Side-chain swaps in a nanobody against an SMI1/KNR4 family protein

The target is an SMI1/KNR4 family protein: MGGDCWTHTGPYEPDLAAAFRRAQEEQLSEDDHGFPGRTVEELWRDPDWHEYVFTGGTATVLDQPEMIDATDSDDGPFMRPLTDEEIRAWAPDGRPAHADWDAALDSGRLDFPSRSQGRCTVLYADGEPALIGYWGVTSD

The starting nanobody, numbered sequentially along its chain: EVQLVESGGGLVQAGGSLRLSCAASGSISSILEMGWYRQAPGKQRVVVASIIGRSLIDYSNSVKGRFTISRDNAKNTVYLQMNSLKPEDTAVYYCWLKDFDLIEYWGQGTQVTVSS

This is the structural model for those sequences.
């Protein structure tokens, strides 16, 4: 079977692209996957990393080279935040808590994307942004 | 299949500027990396600049600060703005792309000649 589903939560920041990069840096510090001494940007410049990710993957936020806009129609292997409309399809008030996100993924009301793709959304506690939930599928 | 067409080469005096462009056609949504290589007479083909994804840019040290790579995703086109050109920049410039299946495609090349 191809593709392993994965999830991750990280701290909220208003700049989602910056939060994503920081989440990648933290993940790389925990497991360099055999690519020591690299920053995330250096890693993505290494053709051996392209092979590693696109013939297997890490099952982490490291699997996407960068975040694209929520409204971008690109089907490539990027991290893309959900649009407000996409969020409201499973969280009608547009402010899902962590538990709402877990339940939506478990029930299939919120789908995992295609292989190598990542998604993210802001998760709320007490009406305030608290976390970012990331999820995706490996290439293999 | 992906096809690459370069344009914008030519003859220019030292200190001048040229803008190269490369239009990619075919299954463009699968592009991982686009960029430029060059090959000077009697030398090996070497990287000049590349873009991974949308914004992860890299330059060779010899062109950093003088050349600017950019990409127009709507046109599937990559550009190389070359300023402050030197005779050492004389080469055939090749457009290059790698897709997410890790297959590489090359243009036919465009000649850039910088006279002193």
């Amino acid at each position: 079977m191809g593709g392993d589903c994965w999830t991750h939560t990280g701290p909220y920041e208003p700049d989602l692209a910056a939060a994503f990069r920081r989440a990648q840096e933290e993940q790389l510090s925990e497991d360099d996957h055999g690519f020591p001494g690299r920053t995330v940007e250096e890693l993505w410049r290494d053709p051996d990393w392209h092979e590693y990710v696109f013939t297997g993957g890490t099952a982490t936020v490291l699997d996407q080279p960068e975040m694209i806009d929520a409204t971008d129609s690109d089907d490539g292997p990027f991290m893309r935040p959900l649009t407000d409309e996409e969020i409201r399809a499973w969280a009608p008030d547009g402010r899902p808590a962590h538990a709402d996100w877990d339940a939506a993924l478990d029930s299939g009301r919120l789908d995992f994307p295609s292989r190598s793709q990542g998604r993210c959304t802001v998760l709320y506690a007490d009406g305030e942004p608290a976390l970012i939930g990331y999820w995706g599928v490996t290439s293999d | 299949e992906v096809q690459l067409v370069e344009s914008g080469g030519g003859l220019v005096q030292a200190g001048g500027s040229l803008r190269l462009s490369c239009a990619a056609s075919g299954s463009i949504s699968s592009i991982l990396e686009m960029g430029w290589y060059r090959q000077a007479p009697g030398k090996q083909r070497v990287v000049v600049a590349s873009i991974i994804g949308r914004s992860l840019i890299d330059y060779s040290n010899s062109v950093k600060g003088r050349f600017t790579i950019s990409r127009d995703n709507a046109k599937n086109t990559v550009y190389l703005q070359m300023n402050s050109l030197k005779p050492e920049d004389t080469a055939v410039y090749y457009c290059w792309l790698k897709d997410f299946d890790l297959i590489e495609y090359w243009g036919q090349g465009t000649q850039v000649t910088v006279s002193s």

All structures and binding effects described here come from computation rather than measurement.

The first variant, S29D+I52H+K98R, is expected to be a much weaker binder than its parent, the starting design. In the parent, CDR2 residue Ile52 packs against target Arg45, and CDR3 residue Lys98 hydrogen-bonds to target His50. The incoming His52 and Arg98 only graze the target, as does Asp29 in CDR1, which may be repelled by target Asp75. Binder Asp58 gains a salt bridge to Arg45, but Ile57 loses its backbone hydrogen bond to that residue.

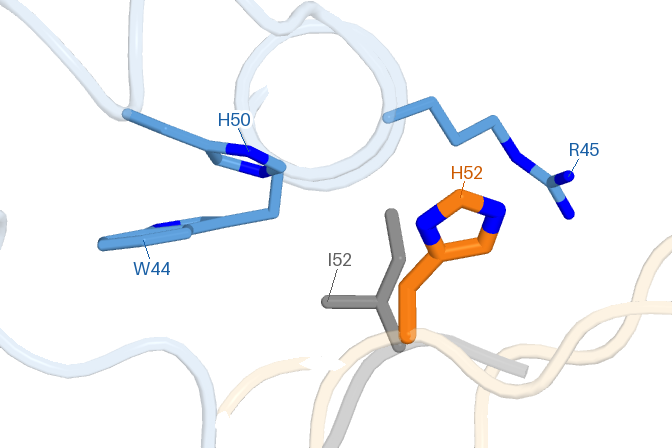
I52H near target Trp44, Arg45 and His50, with the old side chain gray, the new one orange and target residues blue. In every panel, a dashed line is a polar contact in that particular model; the text counts only contacts that most of the models share.

R54Y, in CDR2, leaves predicted binding essentially unchanged. Arg54 forms salt bridges with Asp72 and Asp74 in an acidic target loop. Tyrosine gives these up but hydrogen-bonds to Asp74, and it preserves the packing on target Ile68 and Phe78 and the backbone hydrogen bond to Glu66. A positive charge thus appears dispensable here. The parent is retained.

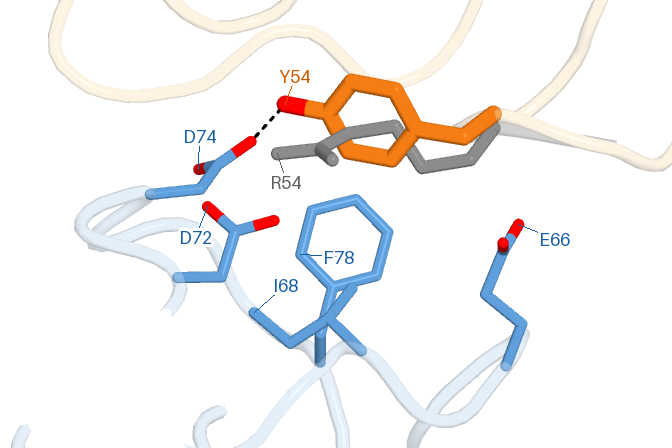
R54Y with target Glu66, Ile68, Asp72, Asp74 and Phe78.

I52V+R54L+L102D is predicted to destabilize the complex severely. No reliable binding pose emerges, so only the parent's contacts offer clues. Leu54 cannot supply arginine's polar side-chain interactions, and Asp102 puts a negative charge where a CDR3 leucine rested on target His50 and Glu51. Either could be costly.

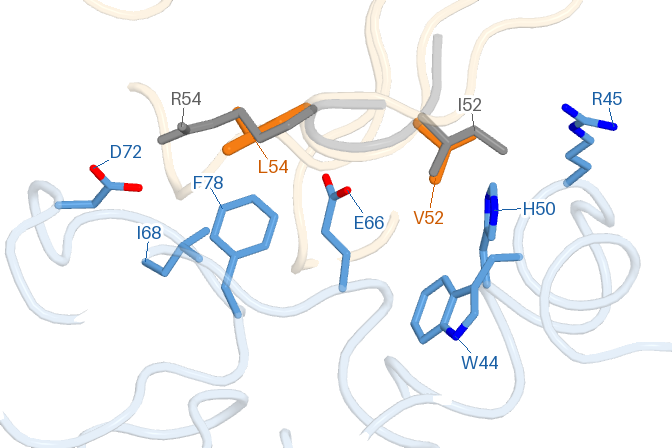
R54L and I52V with target Trp44, Arg45, Glu66, Ile68, Asp72 and Phe78.

D58F+K98L greatly underperforms in silico and also fails to dock convincingly. Both swaps replace charged side chains with hydrophobic ones. Leu98 cannot hydrogen-bond to target His50 as lysine did, while Phe58 removes an acidic CDR2 neighbor of target Arg45. Their separate costs are unknown.

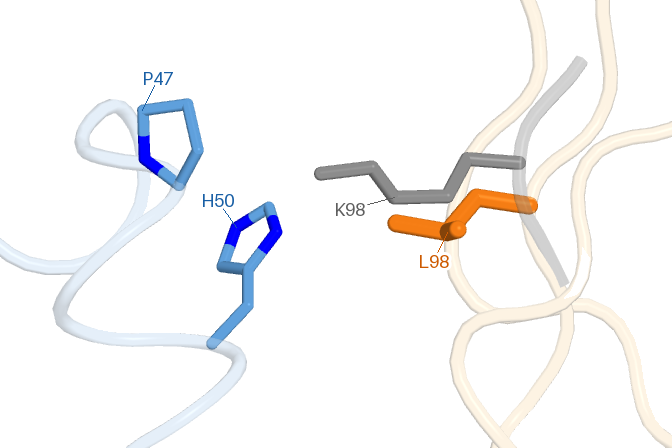
K98L beside target Pro47 and His50.

With L32H+K98T+L102T, predicted binding is sharply reduced and the pose is again uncertain. All three parent residues meet the same target helix at His50, with CDR1 Leu32 also covering Phe54 and Leu102 reaching Glu51. Making both leucines polar while shortening the lysine plausibly dismantles this patch.

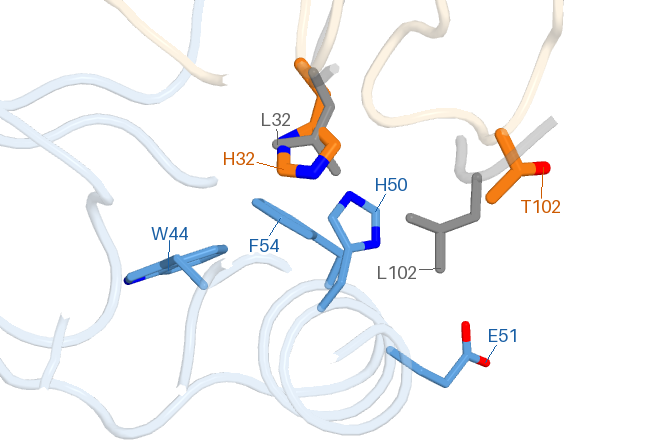
L32H and L102T with target Trp44, His50, Glu51 and Phe54.

I52V on its own is expected to enhance affinity. Where isoleucine packed against target Arg45, valine, one methyl group smaller, lies against the ring of target Trp44. Nearby, binder Leu56 takes over from Arg54 in packing on target Glu66. The smaller side chain may let CDR2 settle more comfortably, and this swap is unlikely to explain the earlier result for I52V+R54L+L102D. The variant becomes the parent.

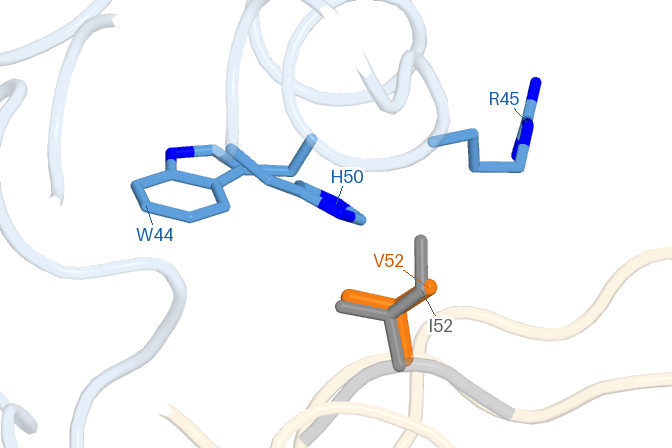
I52V with target Trp44, Arg45 and His50.

V52I+E104D is predicted to destabilize the complex markedly. The restored isoleucine packs on target Pro65 instead of Trp44, binder Leu56 loses its packing on Glu66, and Lys98 loses its hydrogen bond to target His50. A setback fits the preference for valine, but the CDR3 swap may contribute indirectly, even though neither Glu104 nor Asp104 makes a lasting target contact.

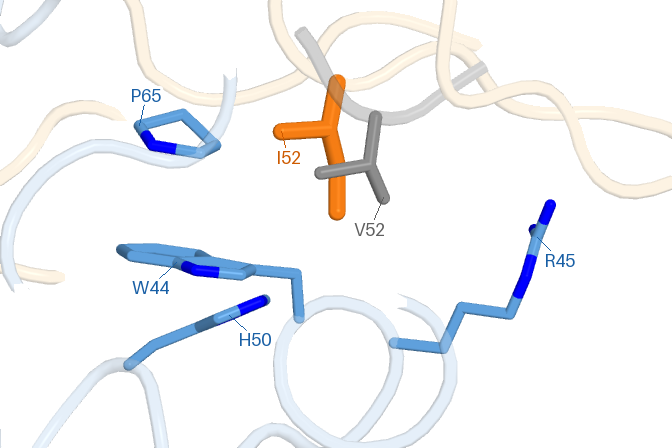
V52I with target Trp44, Arg45, His50 and Pro65.

G53R is expected to reduce affinity greatly. The CDR2 glycine hardly contacts the target, whereas arginine packs on target Glu66, Ile68 and Phe78 and forms salt bridges with Asp72 and Asp75. Its neighbors change partners, however: binder Arg54 leaves Ile68 and trades its Asp74 salt bridge for one with target Asp69, and Val52 moves from Trp44 to Pro65. Glycine probably allows a loop arrangement worth more than the added contacts.

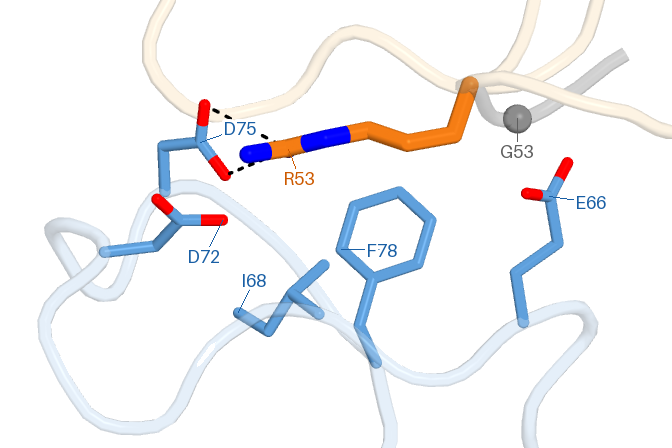
G53R among target Glu66, Ile68, Asp72, Asp75 and Phe78.

D58S has no appreciable effect on predicted binding. Aspartate packs against target Arg45, and the smaller, neutral serine only brushes it. That contact seems to contribute little, so loss of this charge alone is a poor explanation for the D58F+K98L result. The parent keeps Asp58.

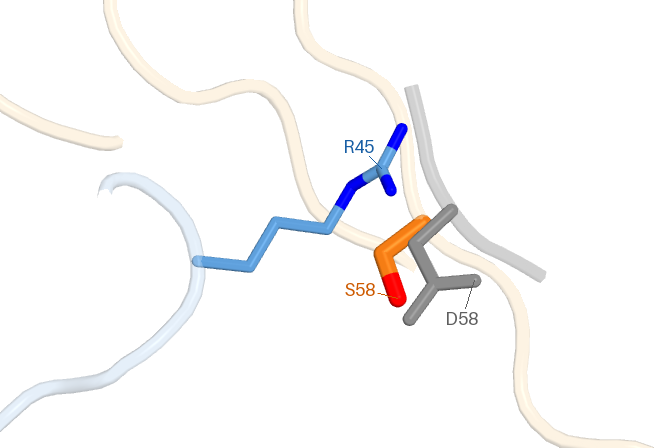
D58S beside target Arg45.

L102G is expected to be a far weaker binder. In the current parent, Leu102 spans His50, Glu51 and Phe54 on the target helix, while glycine retains only a faint contact with Phe54. This single swap shows the position's importance, probably through hydrophobic packing, although glycine may also loosen CDR3.

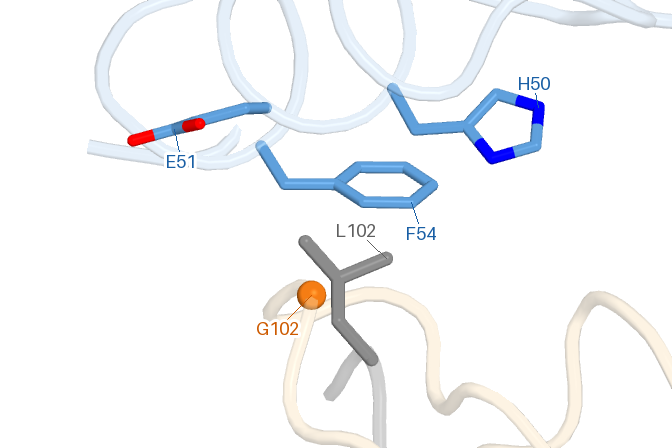
L102G opposite target His50, Glu51 and Phe54.

S55N+L56R+K98T strongly reduces predicted binding and yields no dependable pose. In the parent, CDR2 Ser55 hydrogen-bonds to target Glu66, and Leu56 packs on Glu41, Trp44 and Glu66. Arginine brings a charge to this partly aromatic surface near target Arg45, and threonine is probably too short to replace Lys98 at target His50. The effects cannot be separated.

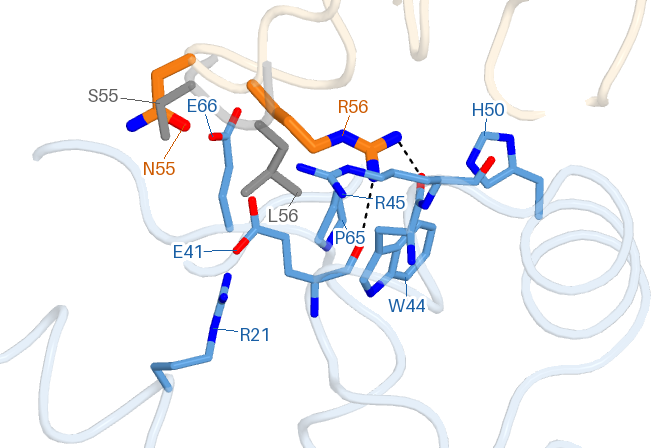
L56R and S55N with target Glu41, Trp44, Arg45, Pro65 and Glu66.

S30G+F100I outperforms the parent in silico. In CDR3, Ile100 packs on target Phe54 and Pro77 just as phenylalanine did, so an aromatic ring appears unnecessary. In CDR1, Gly30 lightly contacts target Asp75 and Gly76, where serine had no persistent partner. Binder Asp58 gains a salt bridge to Arg45, and packing on Glu66 passes from Leu56 back to Arg54. These modest shifts do not reveal which swap helps, and both are carried forward.

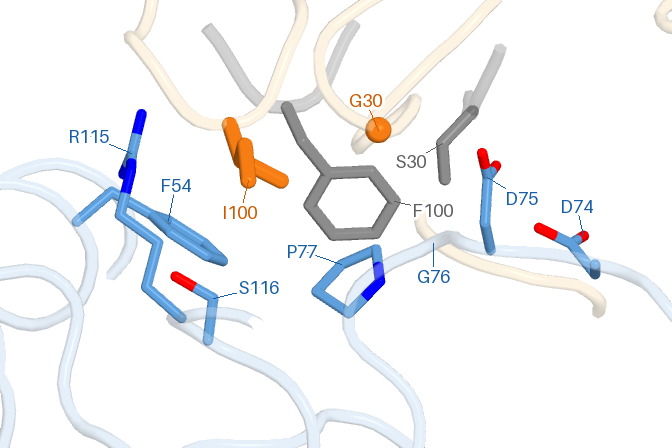
F100I and S30G with target Phe54, Asp75, Gly76 and Pro77.

R54Y+L56I+I57T is predicted to stabilize the complex. Tyr54 again replaces arginine's salt bridges with a hydrogen bond to target Asp74. Ile56 packs on target Trp44, Arg45 and Pro65, where leucine met Glu41 and Trp44, and Val52 also gains contact with Pro65. Thr57 keeps the backbone hydrogen bond to Arg45, although the Asp58 salt bridge disappears. Since R54Y was neutral in an earlier parent, better hydrophobic packing around position 56 is a plausible but unproven cause. All three CDR2 swaps enter the new parent.

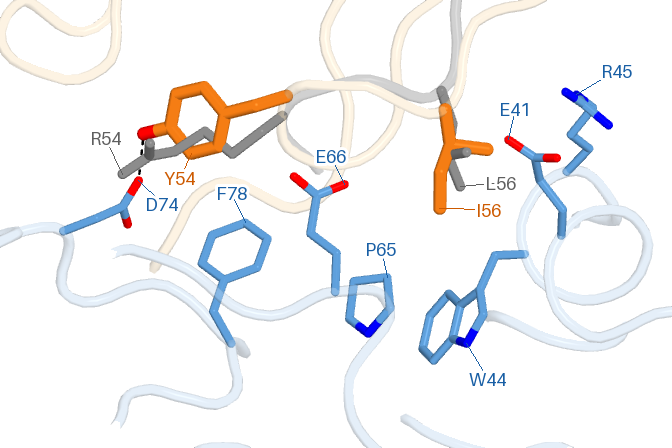
R54Y and L56I with target Glu41, Trp44, Arg45, Pro65, Asp74 and Phe78.

For Y54F+L102A, predicted binding falls steeply. Phe54 of the binder still packs on target Ile68 and Phe78, but without a hydroxyl it cannot hydrogen-bond to Asp74. The salt bridge from nanobody framework residue Arg71 to Asp74 is lost too. Ala102, meanwhile, makes no steady contact with the target helix. Given the L102G result, that truncation might explain much of the decline.

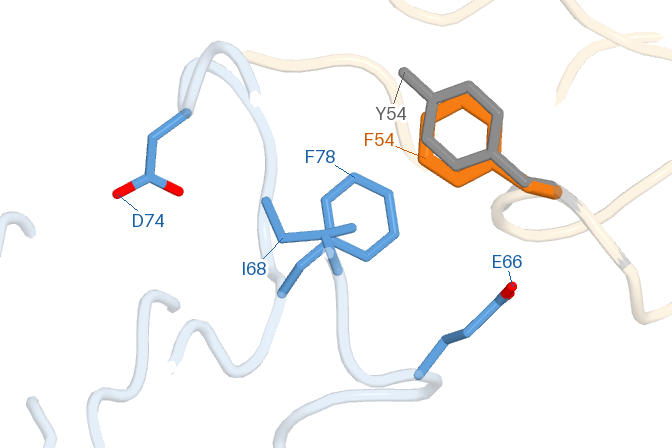
Y54F with target Glu66, Ile68, Asp74 and Phe78.

L102W is also expected to be a much weaker binder. Tryptophan packs on target His50 and Glu51 but loses leucine's contact with Phe54, and binder Lys98 no longer hydrogen-bonds to His50. Together with the glycine variant, this suggests that the site needs a side chain large enough to cover the helix yet compact enough to spare its neighbors.

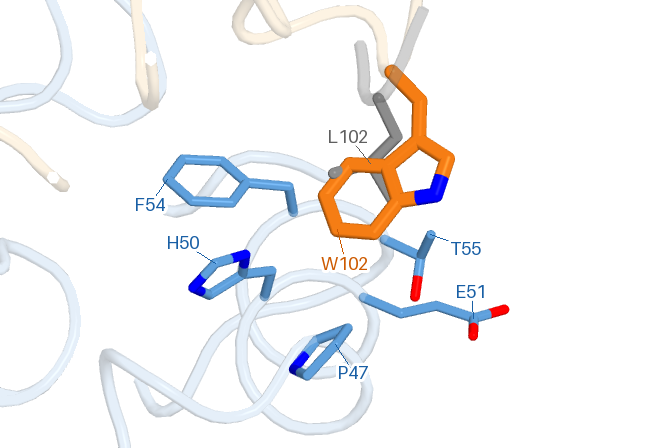
L102W with target Pro47, His50, Glu51, Phe54 and Thr55.

Y54W+T57S underperforms the parent in silico. Trp54 keeps the packing on target Ile68 and Phe78 but loses contact with Asp74, as does binder Arg71. Ser57 preserves the backbone hydrogen bond to target Arg45, although Ile56 stops packing on that residue. Either swap could be responsible, but the loss at Asp74 echoes the variant with phenylalanine at position 54.

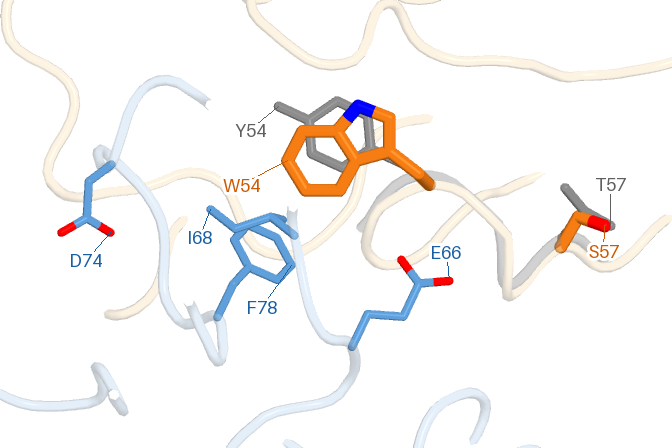
Y54W and T57S with target Glu66, Ile68, Asp74 and Phe78.

With S55Y, predicted binding is about the same. Tyrosine keeps the backbone hydrogen bond to target Glu66 and replaces serine's side-chain hydrogen bond with packing. Binder Ile56 adds its own packing and backbone hydrogen bond to Glu66. These changes seem to balance, and Ser55 is retained.

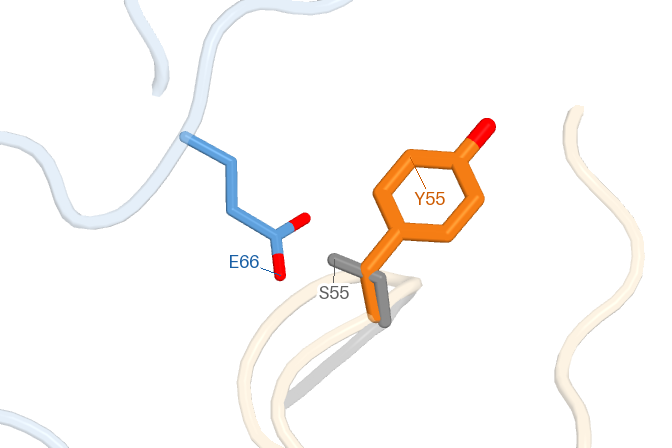
S55Y beside target Glu66.

The best design is therefore S30G+I52V+R54Y+L56I+I57T+F100I, which has a confidently modelled interface and is expected to bind far more strongly than the starting nanobody: EVQLVESGGGLVQAGGSLRLSCAASGSISGILEMGWYRQAPGKQRVVVASIVGYSITDYSNSVKGRFTISRDNAKNTVYLQMNSLKPEDTAVYYCWLKDIDLIEYWGQGTQVTVSS

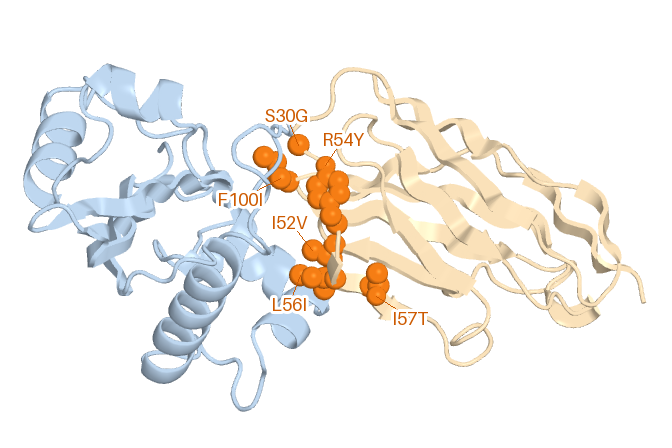
The final complex, with the target pale blue, the binder pale orange and side chains that differ from the start as orange spheres.

Against this target, the predictions favor compact hydrophobic side chains on the helical surface. Binder Val52 and Ile56 cover target Trp44 and Pro65, while Leu32, Ile100 and Leu102 gather around target Phe54. Position 102 is particularly selective, with leucine preferred to both glycine and tryptophan. Lys98 supplies a hydrogen bond to target His50 and is prudent to keep, although it was only replaced alongside other residues.

At the acidic target loop, the predictions favor tyrosine or arginine at binder position 54, each able to pack on Ile68 and Phe78 while making a polar contact with Asp74. The final model also has salt bridges from binder Arg71 to target Asp74 and from binder Asp101 to target Arg115. Backbone hydrogen bonds hold CDR2 to target Glu66 and Arg45, and positions 55 and 58 tolerate some side-chain variation. The swaps to avoid are those that put a bulky residue in place of Gly53, substantially shrink or enlarge Leu102, or sacrifice the contacts with target His50 and Asp74.